Client: The target is a cyclophilin-like domain-containing protein from Bacillota: MKYYINDTLVPVIWEDNASTRSLMEDVSEGDMVISMSRYGGNEQVGSLRKQYRSNDKQMTTHNGDIVLYNSNNLVVFYGSNSWAYTKLGKIDLPEQEVTDLLSNEDVIITIKK

The starting antibody Fv is: VH: QVQLVQSGAEVKKPGASVKVSCKASGYTLDSIQISWVRQAPGQGIEWMGWIRTKVDFINYAQKVQGRVTMTTDRSTSTAYMDLRSLRSDDTAVYYCAREKLPSKKDGNSNTGMEVWGQGTTVTVSS VL: DVVMTQSPLSLPVTLGQPASISCRSSQSLSNSDGQNFLNWFQQRPGQSPRRLIYKASIRDSGVPDRFSGSGSGTDFTLKISRVEAEDVGFYYCMQDFHFQLTFGGGTKVEIK

Structure prediction before any mutation:
Amino acid sequence: MKYYINDTLVPVIWEDNASTRSLMEDVSEGDMVISMSRYGGNEQVGSLRKQYRSNDKQMTTHNGDIVLYNSNNLVVFYGSNSWAYTKLGKIDLPEQEVTDLLSNEDVIITIKK
Amino acid sequence: QVQLVQSGAEVKKPGASVKVSCKASGYTLDSIQISWVRQAPGQGIEWMGWIRTKVDFINYAQKVQGRVTMTTDRSTSTAYMDLRSLRSDDTAVYYCAREKLPSKKDGNSNTGMEVWGQGTTVTVSS
Amino acid sequence: DVVMTQSPLSLPVTLGQPASISCRSSQSLSNSDGQNFLNWFQQRPGQSPRRLIYKASIRDSGVPDRFSGSGSGTDFTLKISRVEAEDVGFYYCMQDFHFQLTFGGGTKVEIK
Repeated sequence: MKYYINDTLVPVIWEDNASTRSLMEDVSEGDMVISMSRYGGNEQVGSLRKQYRSNDKQMTTHNGDIVLYNSNNLVVFYGSNSWAYTKLGKIDLPEQEVTDLLSNEDVIITIKK
Repeated sequence: QVQLVQSGAEVKKPGASVKVSCKASGYTLDSIQISWVRQAPGQGIEWMGWIRTKVDFINYAQKVQGRVTMTTDRSTSTAYMDLRSLRSDDTAVYYCAREKLPSKKDGNSNTGMEVWGQGTTVTVSS
Repeated sequence: DVVMTQSPLSLPVTLGQPASISCRSSQSLSNSDGQNFLNWFQQRPGQSPRRLIYKASIRDSGVPDRFSGSGSGTDFTLKISRVEAEDVGFYYCMQDFHFQLTFGGGTKVEIK
């Protein structure tokens, strides 16, 4: 799966779980476009169009972590937070580059096949 | 002047539902966070959830997840909180809250709960 | 859940004297930029809550300067430099750093 922040393609190391397999299936049928909003100066949050299978586990996030919150929300971090999430993947960039991509405005995330 | 005007008091039986309205005057609901809280008689404040209207991100408190629905109607500048399967311990004053002005550009601020509605008393009794 | 612990639970104060309320969180409320997502609310008898302070130390518009907030990370304080009769009521801290927003249990301020 290809992951875009606005128009910038970023490398992602995807988890292999029921959630990411379901996302990949949906993306195979059409691009996924999510309007995001910054929260707490720490994360971008957006609503997915349906509920996905989740397996929430307590974790502490770091810059670039991509998670599913409450089965139907995409969250991508540029800071640390501790909560129960389903991990989807991680942006494979230096932490400051992740912060620069995610901290300055509300972004649009696009996920393509 | 931003004001939030809530619907009137409700008396309900256990198992019923209640829908509380919160009308903003002076401004639209665009690009804002609307929060809902409640306060049982003689008790502290309990958060129930919020909705971010621009991105339709809805976040419910775990304690009420599955029983609550929060919605907005932009044409009437009104937010709604619908609580189902009422129990006697849902007896409380319910408040809505938001920013005084439409969304500030700084998403780092988390600026909800600046302006509060007058409260809506919901009594659940047999 | 982020547990917010206030102390004291009851605070009798003489008019014109200072008052201080503590709030501690079970997790850090600081983001990477050092901003602290801790709010203080006042609820006078029979009224809706009113926000006094946001981001730990910033007073809302129209809040008297006798109210001040301080602290960082997990440890926060609300101070009233000179208590007035109109300051009677309950005071609550609240965190909005984590998605599940939580309030402290409240502190009752009363004139003795």

Consultant: Every structure and binding outcome here is computed rather than measured.

Client: Numbering each chain sequentially, and leaving target residues without a VH or VL prefix, what does VH p.Arg52Phe + VH p.Ile58Phe + VH p.Asn108Ala do?

Consultant: It underperforms badly in silico, with no reliable placement on the target. In the starting design, VH Arg52 in CDR-H2 hydrogen-bonds to Ser37 and the Arg38 backbone, VH Ile58 grazes Asn73, and VH Asn108 in CDR-H3 bonds to the Gly41 backbone. Phenylalanine and alanine side chains cannot supply those bonds, a plausible cause.

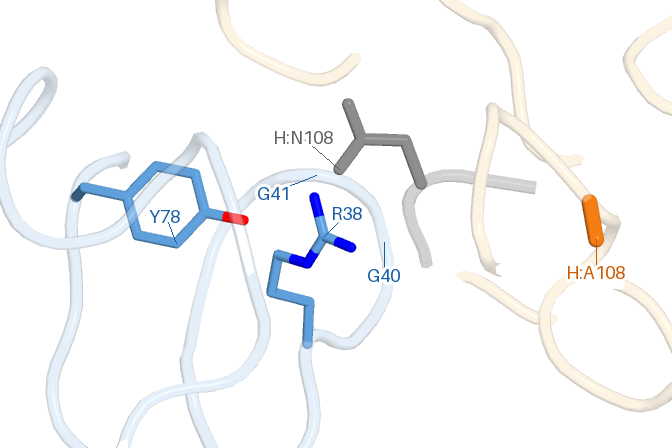
VH p.Asn108Ala laid onto the earlier pose near Arg38, Gly40 and Gly41, with the old side chain gray, the new orange and target residues blue. Throughout, dashed lines are the polar contacts of just the one model drawn; the text counts only contacts that most of the models share.

Client: What about VH p.Pro102Ser + VH p.Ser103Lys + VL p.Phe99Met?

Consultant: Computed binding goes up, making this mutant the incumbent. Both CDR-H3 positions, previously without steady contact, now brush Arg38. In CDR-L3, VL Met99 keeps the phenylalanine's contacts with Tyr39, Val45 and Tyr69 but drops Glu43 and Val75. Flexible methionine may fit this largely hydrophobic patch more easily, though no replacement can be credited alone.

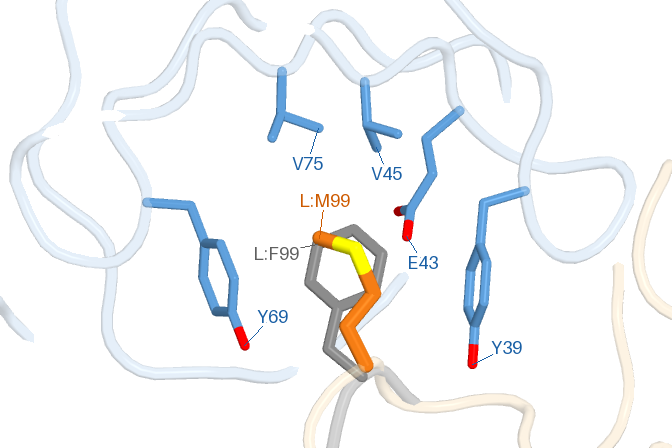
VL p.Phe99Met beside Tyr39, Glu43, Val45, Tyr69 and Val75.

Client: And VH p.Asn59Gly + VH p.Lys103Glu + VL p.Phe97Gln?

Consultant: Computed binding falls sharply, and the pose is uncertain. Glycine removes the side chain VH Asn59 uses to bond with Tyr69, glutamate reverses a charge near Arg38, and glutamine replaces a ring lying against Asn42 and Asn81. Any could contribute.

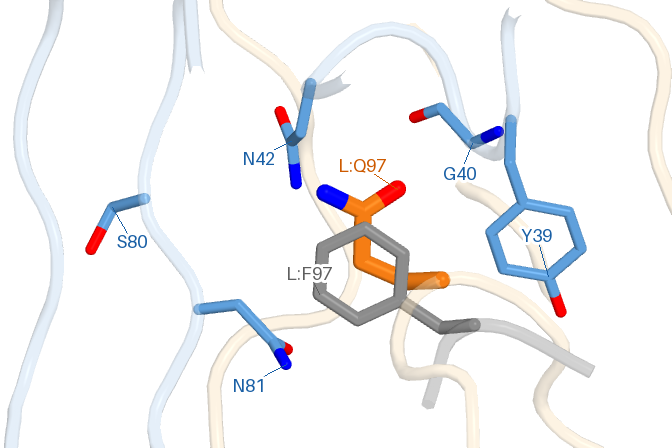
VL p.Phe97Gln near Tyr39, Asn42 and Asn81.

Client: How does VH p.Asn110Tyr + VL p.His98Gln + VL p.Met99Arg fare?

Consultant: It greatly underperforms the incumbent in silico, without a trustworthy pose. VH Asn110 normally touches Tyr39 and bonds to the Gly40 backbone, while VL His98 bonds to Asn81 and rests against Trp83. Besides altering both, this mutant puts a charge into the hydrophobic site of VL Met99, which is probably costly.

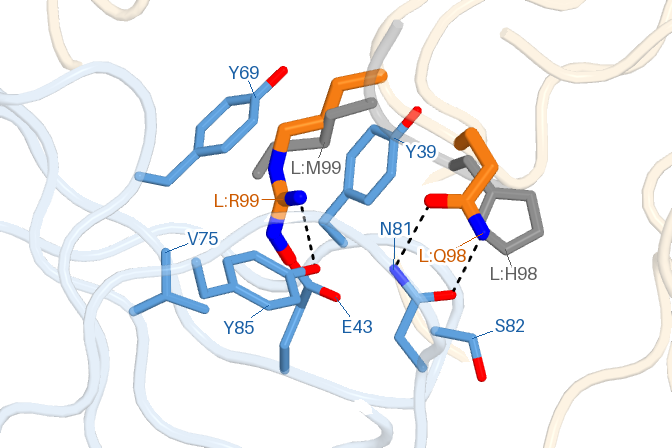
VL p.Met99Arg + VL p.His98Gln near Tyr39, Tyr69 and Asn81.

Client: Then VH p.Asn110Gln + VL p.Met99Arg + VL p.Gln100Arg?

Consultant: Again computed binding goes far down, with no dependable pose. VL Arg99 recurs, now beside another positive charge where VL Gln100 bonds to Tyr69 and contacts Trp83. The longer amide at VH 110 may also overshoot Gly40.

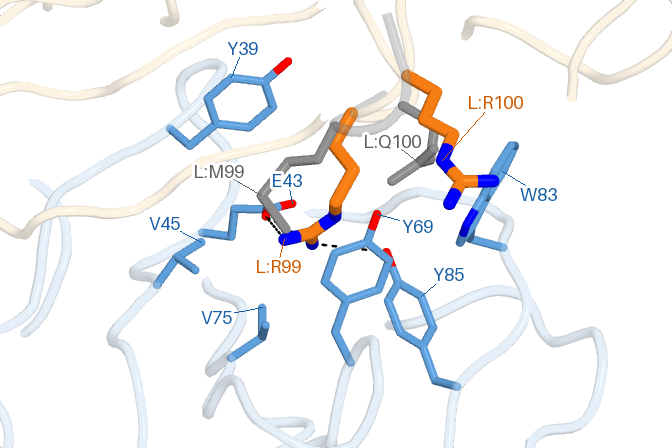
VL p.Met99Arg + VL p.Gln100Arg near Tyr39, Tyr69 and Trp83.

Client: What happens with VH p.Lys105Asn?

Consultant: Computed binding is essentially unchanged, so the incumbent stays. This CDR-H3 position trades contact with Asn104 for hydrogen bonds to Ser37, Arg38 and the target's Asp106, while VL His98 loses its backbone bond to Tyr39. New polar bonds may merely replace bonds to water.

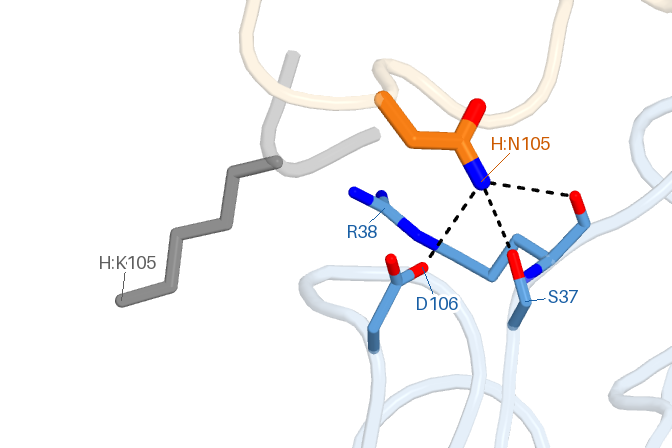
VH p.Lys105Asn near the target's Ser37, Arg38 and Asp106, with the old binder laid onto the new pose.

Client: And VH p.Val55Met + VH p.Asn59Tyr + VL p.Met99Tyr?

Consultant: This one heavily underperforms in silico and cannot be placed with confidence. Each side chain grows: VH Val55 sits against Ser35, and VH Asn59 and VL Met99 both meet Tyr69. Two new rings converging there could crowd the interface.

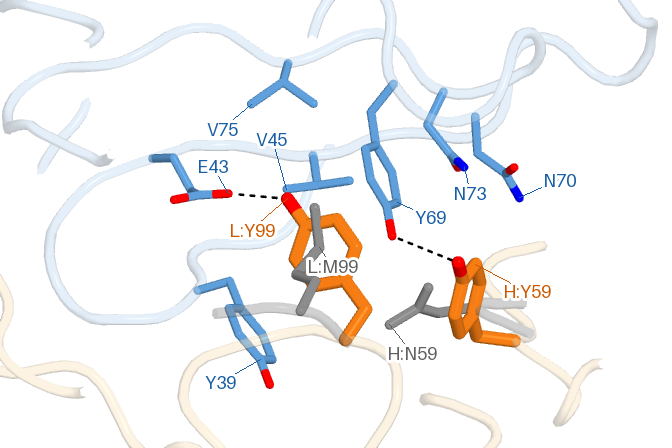
VL p.Met99Tyr + VH p.Asn59Tyr around Tyr39, Val45 and Tyr69.

Client: What of VH p.Phe57Lys + VL p.Asp96Asn + VL p.Leu101Phe?

Consultant: Computed binding drops steeply, leaving the pose unresolved. VH Phe57 in CDR-H2 covers Val45, Gly46, Ser47 and Asn73, an uncharged surface that may disfavor lysine. VL Asp96 bonds to Tyr39 through its backbone and VL Leu101 only skims that residue, so their roles are unclear.

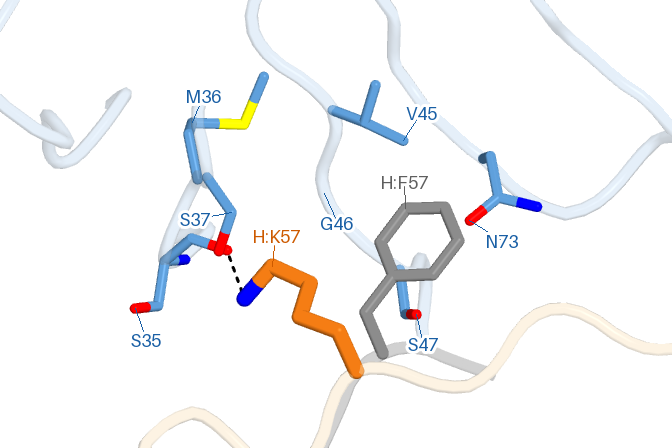
VH p.Phe57Lys near Val45, Gly46, Ser47 and Asn73.

Client: How about VH p.Arg52Trp + VH p.Phe57Leu + VH p.Asn110Asp?

Consultant: In silico, it underperforms by a wide margin. VH Trp52 leans on Ser37 without arginine's hydrogen bonds, and VH Asp110 loses both Tyr39 and Gly40; its carboxylate cannot donate to a backbone carbonyl as an amide can. VH Leu57 keeps most of the ring's contacts, making the other replacements likelier causes.

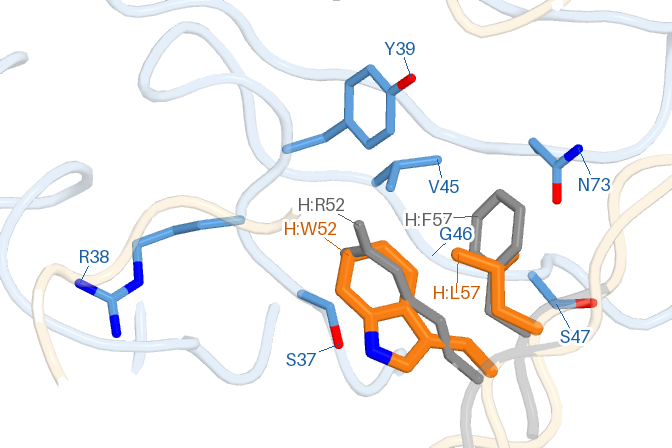
VH p.Phe57Leu + VH p.Arg52Trp near Ser37, Arg38, Val45 and Gly46.

Client: What does VH p.Phe57Asn do?

Consultant: It outperforms the incumbent in silico and takes its place. VH Asn57 gives up the ring's contacts and hydrogen-bonds to Ser37. The VH Ile58 backbone now bonds to Ser47, and framework VH Gln62 reaches Asn70, suggesting that a smaller side chain lets this stretch settle closer.

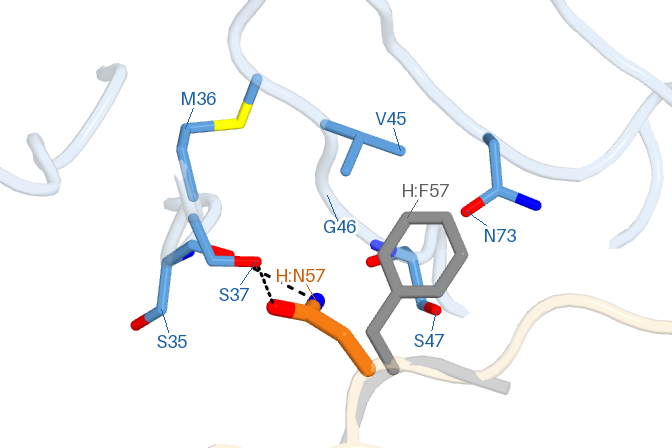
VH p.Phe57Asn near Ser37, Val45, Gly46 and Ser47.

Client: And VH p.Asp106Ser?

Consultant: Computed binding goes down markedly. VH Asp106 only grazes the target's Ser103, and serine makes no steady contact. Yet the pose shifts, separating VH Asn57 from Ser37 and VH Gln62 from Asn70. The aspartate's own contact doesn't explain this; it may help shape CDR-H3.

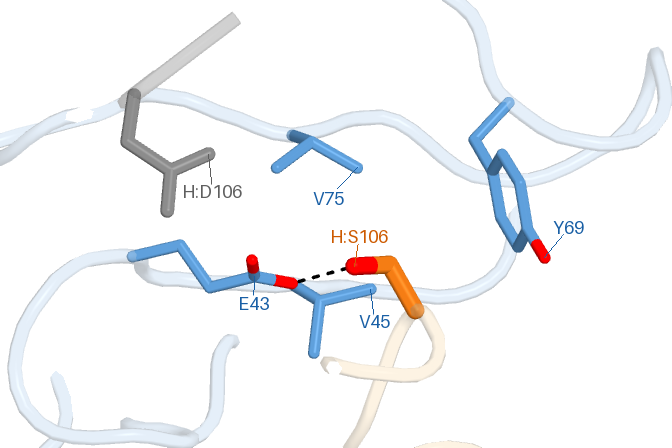
VH p.Asp106Ser with Glu43, Val45, Tyr69 and Val75, the old binder laid onto the new pose.

Client: What comes of VH p.Asn57Val + VL p.Asp96Ile + VL p.Phe97Leu?

Consultant: Computed binding rises, giving a new incumbent. VH Val57 exchanges the Ser37 bond for contact with Val45 and Gly46, and VH Asn59 nestles against Tyr69. VL Ile96 keeps the backbone bond to Tyr39, while VL Leu97 gives up Asn81 and only brushes Tyr39, Gly40 and Asn42. A compact hydrophobic group plausibly suits Val45, but the contributions cannot be separated.

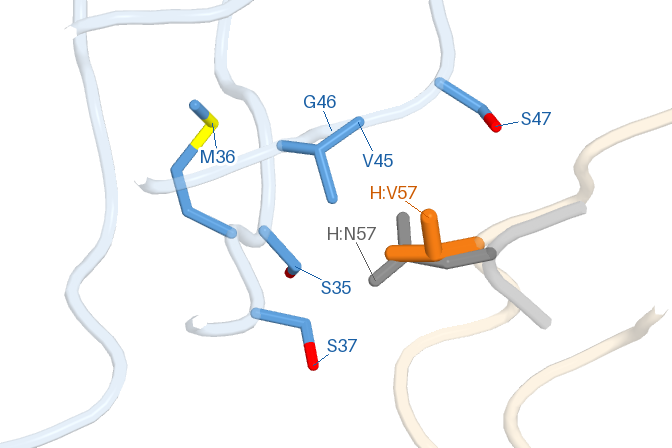
VH p.Asn57Val near Ser37, Val45 and Gly46.

Client: And VH p.Arg52Lys + VH p.Lys105His + VL p.Gln27His?

Consultant: The mutant underperforms substantially in silico. VH Lys52 keeps the charge and the Ser37 bond but misses the Arg38 backbone, perhaps because bridging both takes arginine's broad guanidinium group. VH Ser109 also loses its bond to Arg38, and VH His105 leaves Asn104. VL 27, in CDR-L1, skims Ser82 and Trp83 either way.

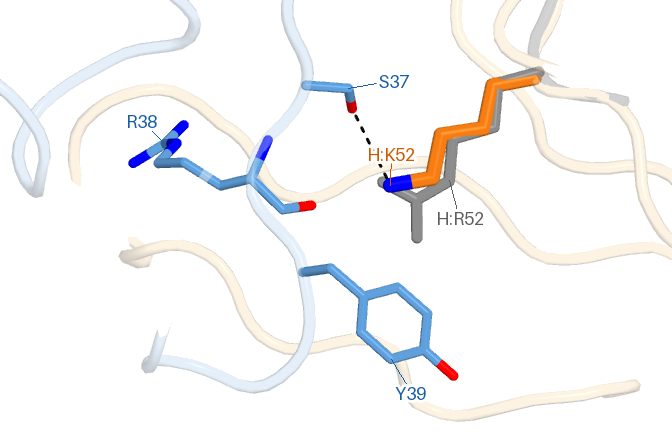
VH p.Arg52Lys beside Ser37, Arg38 and Tyr39.

Client: What about VH p.Arg52Ile + VH p.Asn110Tyr + VL p.Leu101Lys?

Consultant: Computed binding goes down a long way. VH Ile52 touches Ser37 and VH Tyr110 touches Tyr39 and Gly40, but neither retains its predecessor's hydrogen bonds. VL Lys101 remains marginal to Tyr39. Backbone bonds from VH Ile58 and VH Tyr60 also vanish, and a new salt bridge between VH Lys54 and the target's Asp106 apparently cannot compensate.

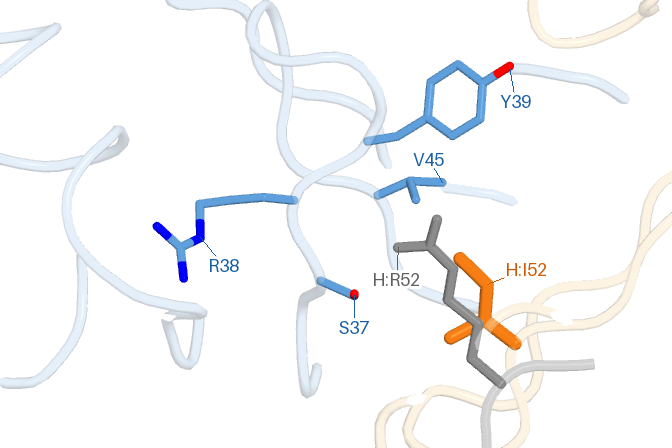
VH p.Arg52Ile near Ser37, Arg38 and Tyr39.

Client: Which design comes out best overall?

Consultant: The one carrying VH p.Phe57Val + VH p.Pro102Ser + VH p.Ser103Lys + VL p.Asp96Ile + VL p.Phe97Leu + VL p.Phe99Met. It far outperforms the start in silico, with a confidently modelled interface.

Its sequence is: VH: QVQLVQSGAEVKKPGASVKVSCKASGYTLDSIQISWVRQAPGQGIEWMGWIRTKVDVINYAQKVQGRVTMTTDRSTSTAYMDLRSLRSDDTAVYYCAREKLSKKKDGNSNTGMEVWGQGTTVTVSS VL: DVVMTQSPLSLPVTLGQPASISCRSSQSLSNSDGQNFLNWFQQRPGQSPRRLIYKASIRDSGVPDRFSGSGSGTDFTLKISRVEAEDVGFYYCMQILHMQLTFGGGTKVEIK

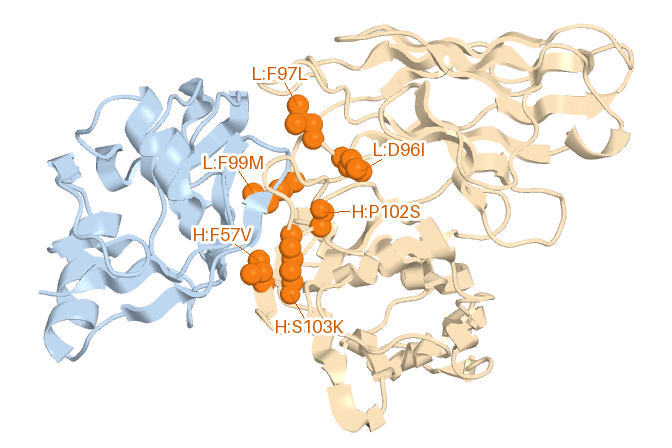
The whole final complex, target pale blue and binder pale orange, with side chains that differ from the start as orange spheres.

Client: So what does this target want from a binder?

Consultant: The predictions favor hydrogen-bond donors along Ser37 to Gly40, particularly VH Arg52 and VH Asn110. Around Tyr39, Val45 and Tyr69, they favor hydrophobic contact from VH Trp50 and VL Met99, flanked by the amides of VH Asn59 and VL Gln100, with VL His98 reaching Asn81 and Trp83. VH 57 does best with something small and uncharged, such as valine or asparagine.

They disfavor replacing VH Arg52, even with lysine, altering VH Asn110, putting arginine or tyrosine at VL 99, and placing lysine at VH 57, although all that evidence comes from combined replacements. They also favor keeping VH Asp106, whose replacement alone sharply lowers computed binding despite its slight contact with the target.